The target was a thioredoxin family protein from Mycoplasma sp. Ms02.

Target sequence: MIKEANEINVDVELSTGRKVLVFYANWCGNCNMYKPVLEEYSAKSGVDVIRANIDTEKELVKQFEVQSIPATFIFENGRRVKNFLGYKPLSELETLNPVEACDICNLAIECYCKQC

Starting antibody Fv, heavy chain (HC) and light chain (LC): VH: QVQLTESGPGLVAPSQSLSITCTVSGFSLTDDSVHWVRQPPGKGLEWLVVILYIGMKVYNSALKSRLSISKDNSKSQVFLKMNSLQTDDTAMYYCAREMDMDYWGQGTTLTVSS VL: DIELTQSPATLSVTPGDSVSLSCRASQSVEKVLHWYQQKSHESPRLLIKYASELESGIPSRFSGSGSGTDFTLSINSVETEDFGMYFCQQGYNAPLTFGGGTKLEIK

Both the structures and the binding outcomes below were computed, the outcomes being scored from predicted interfaces, and nothing was measured. Residues are numbered sequentially along each chain.

The first trial combined two mutations in CDR-L3, LC Y92W + LC N93L. In the starting design, LC Y92 packed against target N26 and paired backbone to backbone with target W27, while the side chain of LC N93 hydrogen-bonded to target N32. The double mutant scored level with the starting design, which remained the running best. LC W92 kept both of the tyrosine's contacts, but LC L93 made only marginal contact with W27, G29 and N32. Leucine cannot replace asparagine's hydrogen bond, yet the pair showed no net predicted cost.

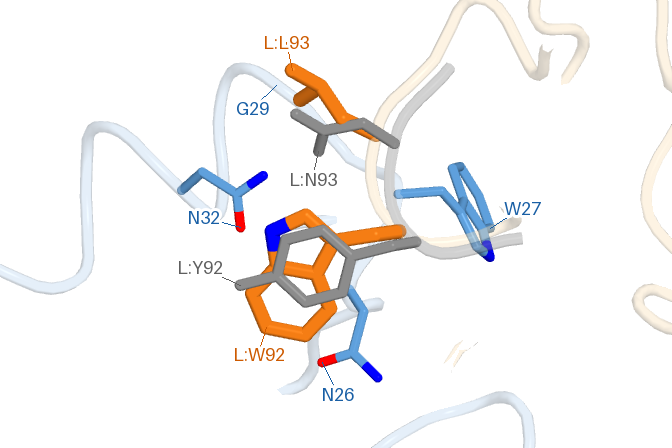
LC Y92W + LC N93L in close-up with target N26, W27, G29 and N32; old side chains are gray, new ones orange and target residues blue. These views use one predicted model apiece and draw its polar contacts as dashes; some don't hold up in repeat predictions, and the text doesn't count them.

HC V58E was tried next, in CDR-H2, where the valine packed on target W27. This mutation was predicted to strengthen binding, a plain gain, and became the running best. HC E58 itself only grazed W27. The other changes lay in the light chain: LC V32 now packed on N26, and the backbone of LC Y92 hydrogen-bonded to N32, while LC Y92 lost its packing on N26 and LC N93 its hydrogen bond to N32. The contacts do not clearly explain the gain, since no polar partner was seen for the new glutamate.

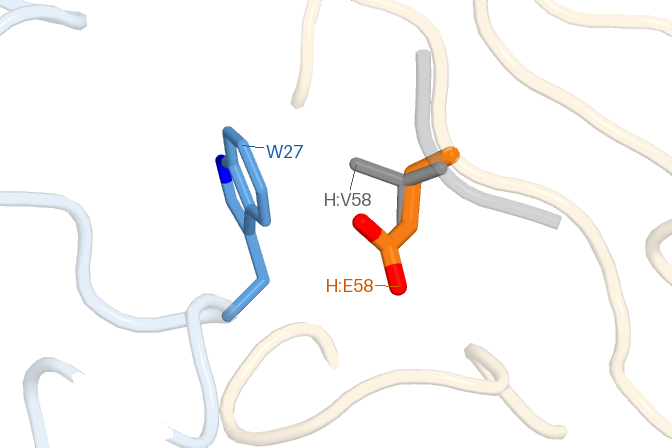
HC V58E in close-up with target W27.

Trial 3 paired HC T30F in CDR-H1 with LC A94D in CDR-L3. HC T30 had no stable contact with the target, whereas LC A94 shared a backbone-to-backbone hydrogen bond with W27. The pair was predicted to weaken binding and was set aside. HC F30 still found no steady partner, and LC D94 preserved the backbone bond. With the listed contacts unchanged, they offer no explanation for the loss, and the two mutations cannot be separated.

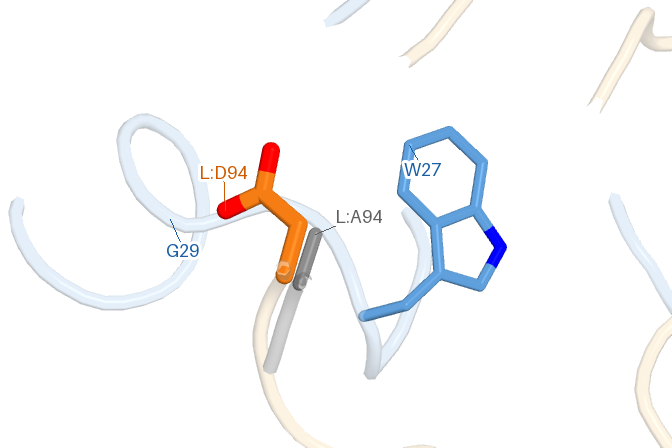
LC A94D in close-up with target W27 and G29.

In trial 4, HC E98S was joined to LC Y92E. HC E98, in CDR-H3, formed a salt bridge with target K58; LC Y92 used its backbone to bond with W27 and N32 and also packed on N32. A large predicted loss followed, leaving the running best unchanged. Neither new residue could be placed reliably, so no replacement contacts can be described. Serine carries no charge to pair with K58, which may have contributed, but the share of each mutation is unknown.

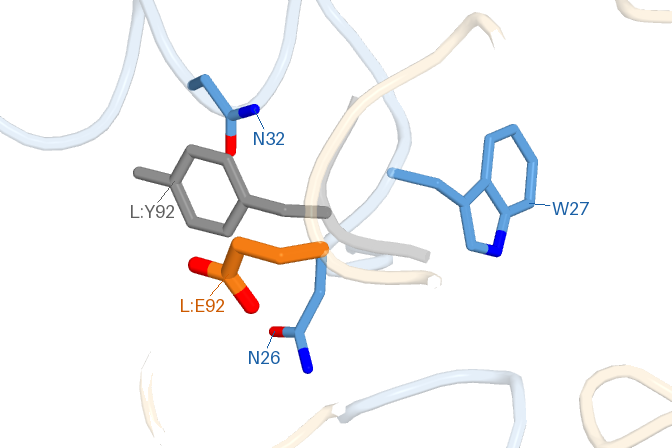
LC Y92E in close-up with target N26, W27 and N32.

LC Y92M then tested the same light-chain position alone, against the same tyrosine contacts with W27 and N32. It scored neither above nor below the running best to any meaningful degree, and was not carried forward. LC M92 packed on N26, but the backbone bonds to W27 and N32 were no longer seen. Methionine's flexible, nonpolar side chain may have offset their loss by packing.

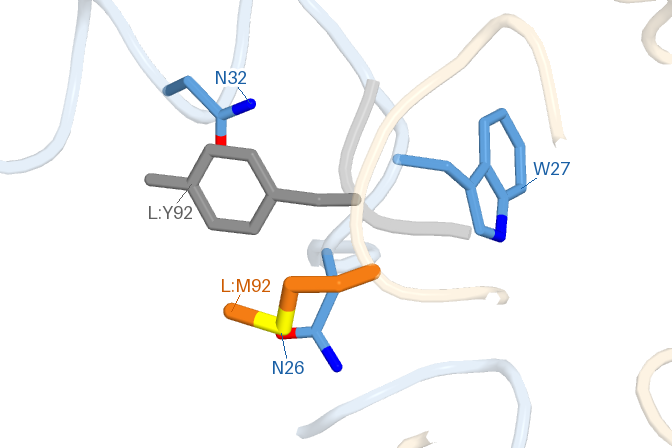
LC Y92M in close-up with target N26, W27 and N32.

Trial 6 turned to CDR-L1 with LC V32K, replacing a valine that packed on target N26. The lysine was predicted to diminish binding, so the valine stayed. This happened even though LC K32 still packed on N26 and added side-chain hydrogen bonds to the N26 backbone and to N32. More contacts did not mean a better score here; one possible reason is the cost of burying a charge that had no acidic partner in view.

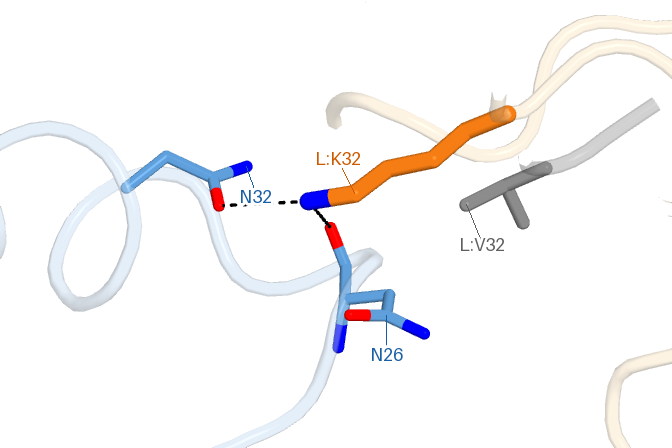
LC V32K in close-up with target N26 and N32.

HC L52R, in CDR-H2, replaced a leucine that packed on target W27. It scored below the running best and was dropped. HC R52 still packed on W27 and gained a salt bridge with target D55, while HC V50 and LC A94 also came to pack on W27; the backbone bond from LC Y92 to N32 disappeared. The added charge pairing evidently did not compensate in the prediction, perhaps because a long, charged side chain suits this spot beside an aromatic ring less well than leucine.

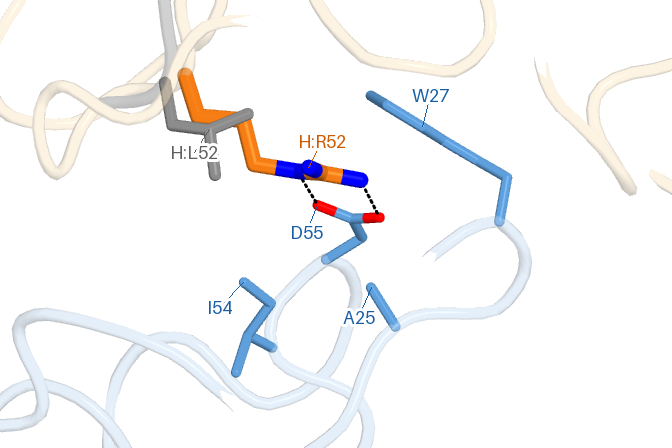
HC L52R in close-up with target A25, W27, I54 and D55.

Trial 8 removed a single hydroxyl through HC Y53F, also in CDR-H2. HC Y53 hydrogen-bonded through its side chain to the backbone of target I54 and packed on K58 and V61. The phenylalanine was predicted to weaken binding, and the tyrosine was retained. HC F53 kept the packing on K58 and V61 but could not make the bond to I54, and the LC Y92 backbone bond to N32 was lost as well. The missing hydroxyl is the likeliest reason for the drop.

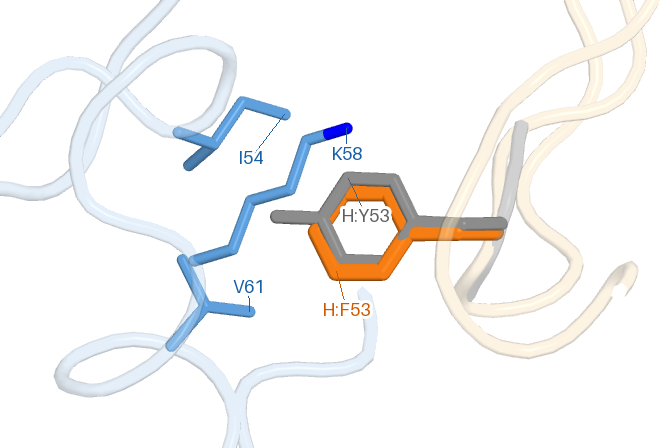
HC Y53F in close-up with target I54, K58 and V61.

HC I54Y + HC M99H came next. HC I54, in CDR-H2, packed on target Q67, and HC M99, in CDR-H3, packed on W27 and D55. Together the mutations brought a large predicted loss, and the running best stood. HC Y54 reached more of the target, packing on I54, V61, V66 and Q67, whereas HC H99 kept D55 but gave up W27. Loss of methionine's nonpolar packing on the tryptophan may have mattered, though the pairing leaves the cause open.

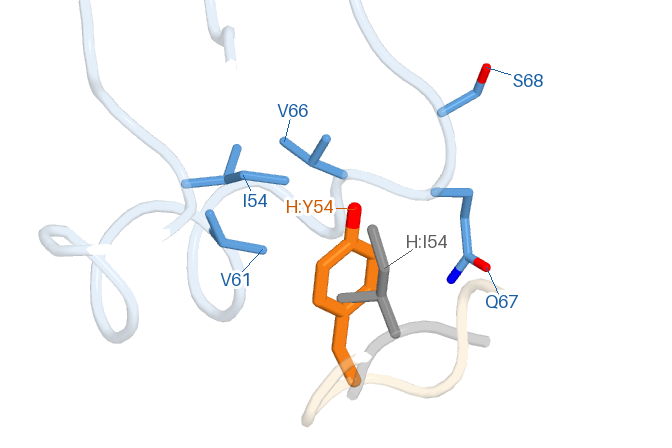
HC I54Y in close-up with target I54, V61, V66, Q67 and S68.

Trial 10 revisited CDR-L1 with LC V32R, again replacing the valine beside target N26. Predicted binding was diminished, and the mutation was not kept. LC R32 packed on N26 much as the valine had, with no new hydrogen bond or salt bridge. As with lysine, a positive charge without an acidic partner may have been costly to place here.

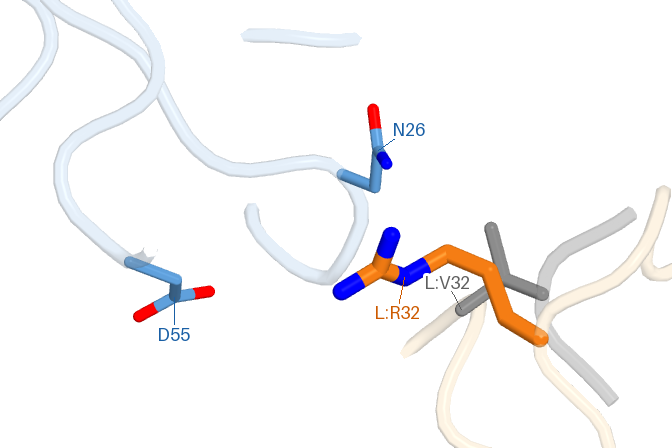
LC V32R in close-up with target N26 and D55.

HC Y53R + HC E98L altered two residues that both met target K58: the tyrosine packed on it and on V61 while bonding to the I54 backbone, and the glutamate formed a salt bridge with it. The outcome was a large predicted loss, with the running best unaltered. The model placed neither new side chain with confidence. Swapping a glutamate for leucine and adding an arginine near a lysine would be expected to remove one attraction and risk a repulsion, but the two effects were not isolated.

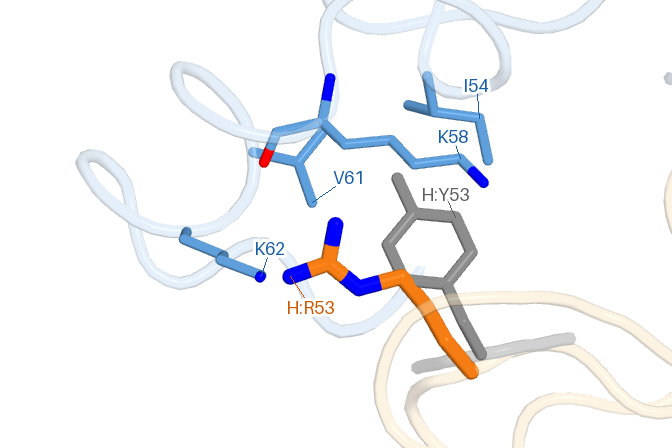
HC Y53R, laid onto the earlier design's pose, in close-up with target I54, K58, V61 and K62.

In trial 12, LC Y92L was tested by itself in CDR-L3, where the tyrosine still had its backbone bonds to W27 and N32 and its packing on N32. Leucine was predicted to weaken binding and was rejected. LC L92 packed on N26 and retained the backbone pairing with W27, but the bond to N32 was gone. That loss alone is not a sufficient explanation, because methionine also lacked the bond and scored level.

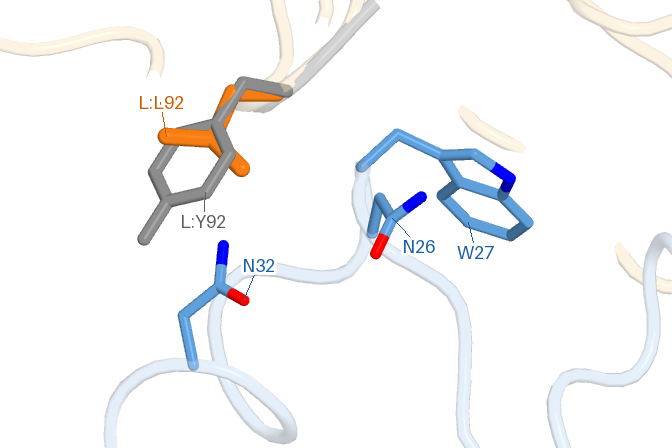
LC Y92L in close-up with target N26, W27 and N32.

Trial 13 combined HC I54F with LC Y92H. The isoleucine packed only on target Q67; the tyrosine had the W27 and N32 contacts already described. The pair gave a predicted gain and became the running best. HC F54 packed on I54, V61, V66 and Q67, while LC H92 kept the backbone bond to W27 but not the contacts with N32. The broader nonpolar contact of the phenylalanine is a plausible source of the gain, although neither mutation was tested alone.

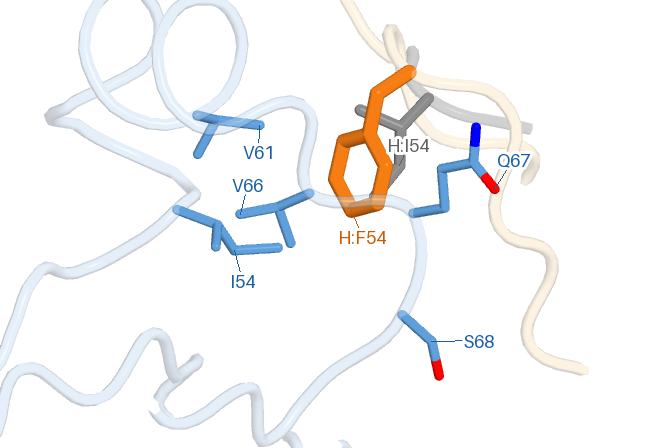
HC I54F in close-up with target I54, V61, V66, Q67 and S68.

LC G91E followed, at a CDR-L3 glycine that made only slight contact with target N26 and W27. It was predicted to boost binding and was carried forward as the running best. LC E91 packed on W27 and took up a backbone-to-backbone hydrogen bond with it, replacing the one lost from LC H92, and the side chain of LC N93 now bonded to the backbone of G29. The added contact with W27 probably outweighed the drawback of a negative charge near D55.

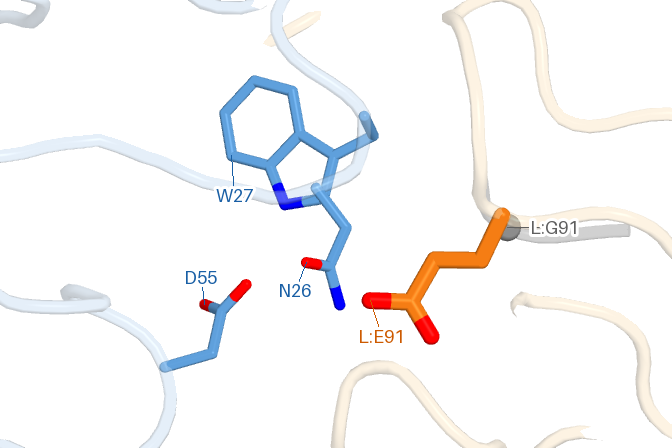
LC G91E in close-up with target N26, W27 and D55.

HC L52F returned to the CDR-H2 leucine that packed on W27. The prediction was a large loss, and leucine was kept. HC F52 still packed on W27, but HC Y53 no longer packed on target I54. The bulkier ring may have fitted poorly and disturbed its neighbor.

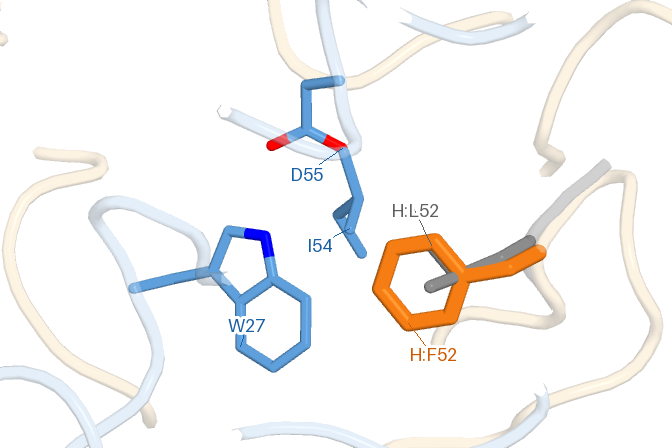
HC L52F in close-up with target W27, I54 and D55.

Trial 16 examined HC D32Q in CDR-H1, where the aspartate formed a salt bridge with target K58. The score was essentially unchanged, so the running best was not replaced. HC Q32 had only faint contact with K58. Glutamine cannot form a salt bridge, but HC E98 still could, which may explain why the loss was tolerated.

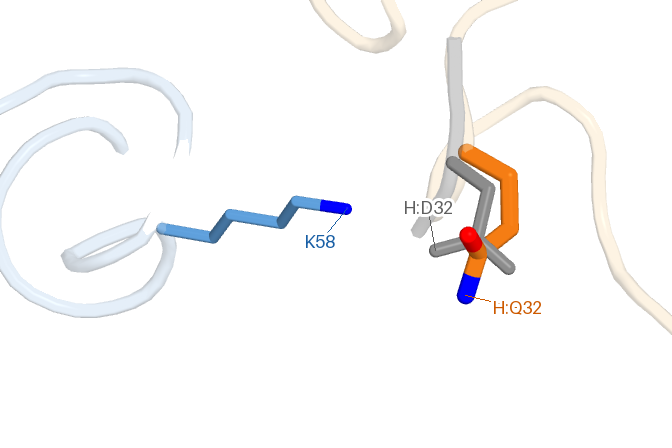
HC D32Q in close-up with target K58.

HC Y53E + HC M99R was the next pair. HC Y53 bonded to the I54 backbone and packed on I54, K58 and V61; HC M99 packed on W27 and D55. Binding was predicted to weaken greatly, and both original residues stayed. No dependable position emerged for either replacement. Both mutations put charge where largely nonpolar packing had been, a likely but unseparated cause.

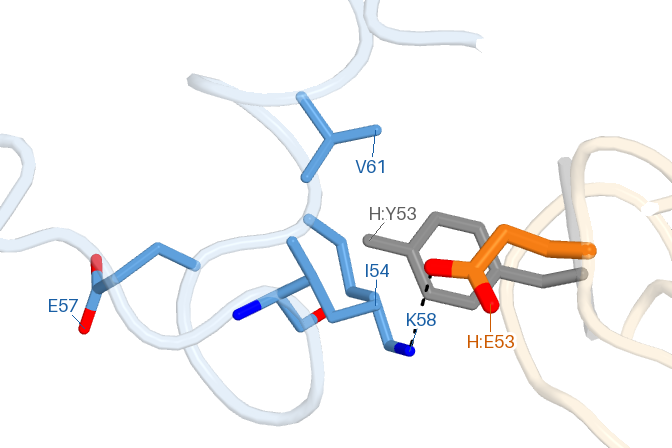
HC Y53E in close-up with target I54, E57, K58 and V61.

The overall best was therefore the design from trial 14, carrying HC V58E, HC I54F, LC Y92H and LC G91E, and it scored far above the starting design in predicted binding.

Final design, HC and LC: VH: QVQLTESGPGLVAPSQSLSITCTVSGFSLTDDSVHWVRQPPGKGLEWLVVILYFGMKEYNSALKSRLSISKDNSKSQVFLKMNSLQTDDTAMYYCAREMDMDYWGQGTTLTVSS VL: DIELTQSPATLSVTPGDSVSLSCRASQSVEKVLHWYQQKSHESPRLLIKYASELESGIPSRFSGSGSGTDFTLSINSVETEDFGMYFCQQEHNAPLTFGGGTKLEIK

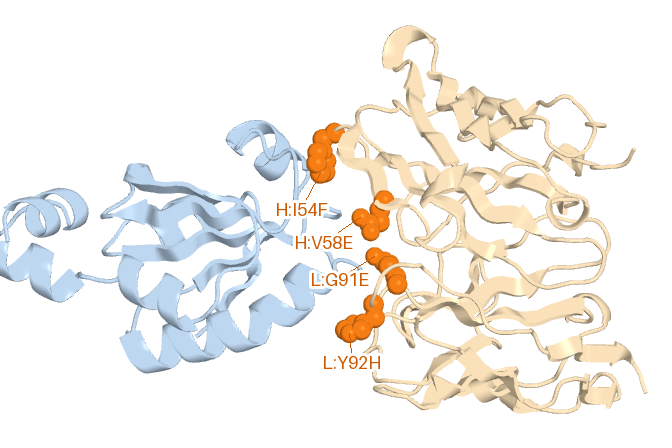
The whole final complex, with the target in pale blue, the binder in pale orange and the side chains that differ from the start as orange spheres.

The predictions favored a binder that covers W27 with nonpolar side chains and meets the K58 and K62 side with acidic ones. At HC 52, leucine was preferred to both arginine and phenylalanine. HC 53 called for tyrosine, whose hydroxyl reached the I54 backbone; phenylalanine cost binding, and arginine and glutamate appeared only in pairs that lost heavily. At HC 54, phenylalanine spread over I54, V61, V66 and Q67 in a pair that gained, but tyrosine made similar contacts in a pair that failed, so contact alone is no guarantee.

HC D31 and HC E98 supplied salt bridges to K62 and K58. Keeping an acid at HC 98 is prudent, though its replacements were never tested alone; HC 32 tolerated glutamine. HC M99 is likewise best kept, with the same reservation. Glutamate was favored at HC 58 and LC 91, the latter through contact with W27. LC 32 favored valine over lysine or arginine. LC 92 was more permissive: methionine scored level, leucine lost, and histidine was accepted within a gaining pair. The main things to avoid are positive charge at LC 32, bulk or charge at HC 52, and loss of the HC 53 hydroxyl.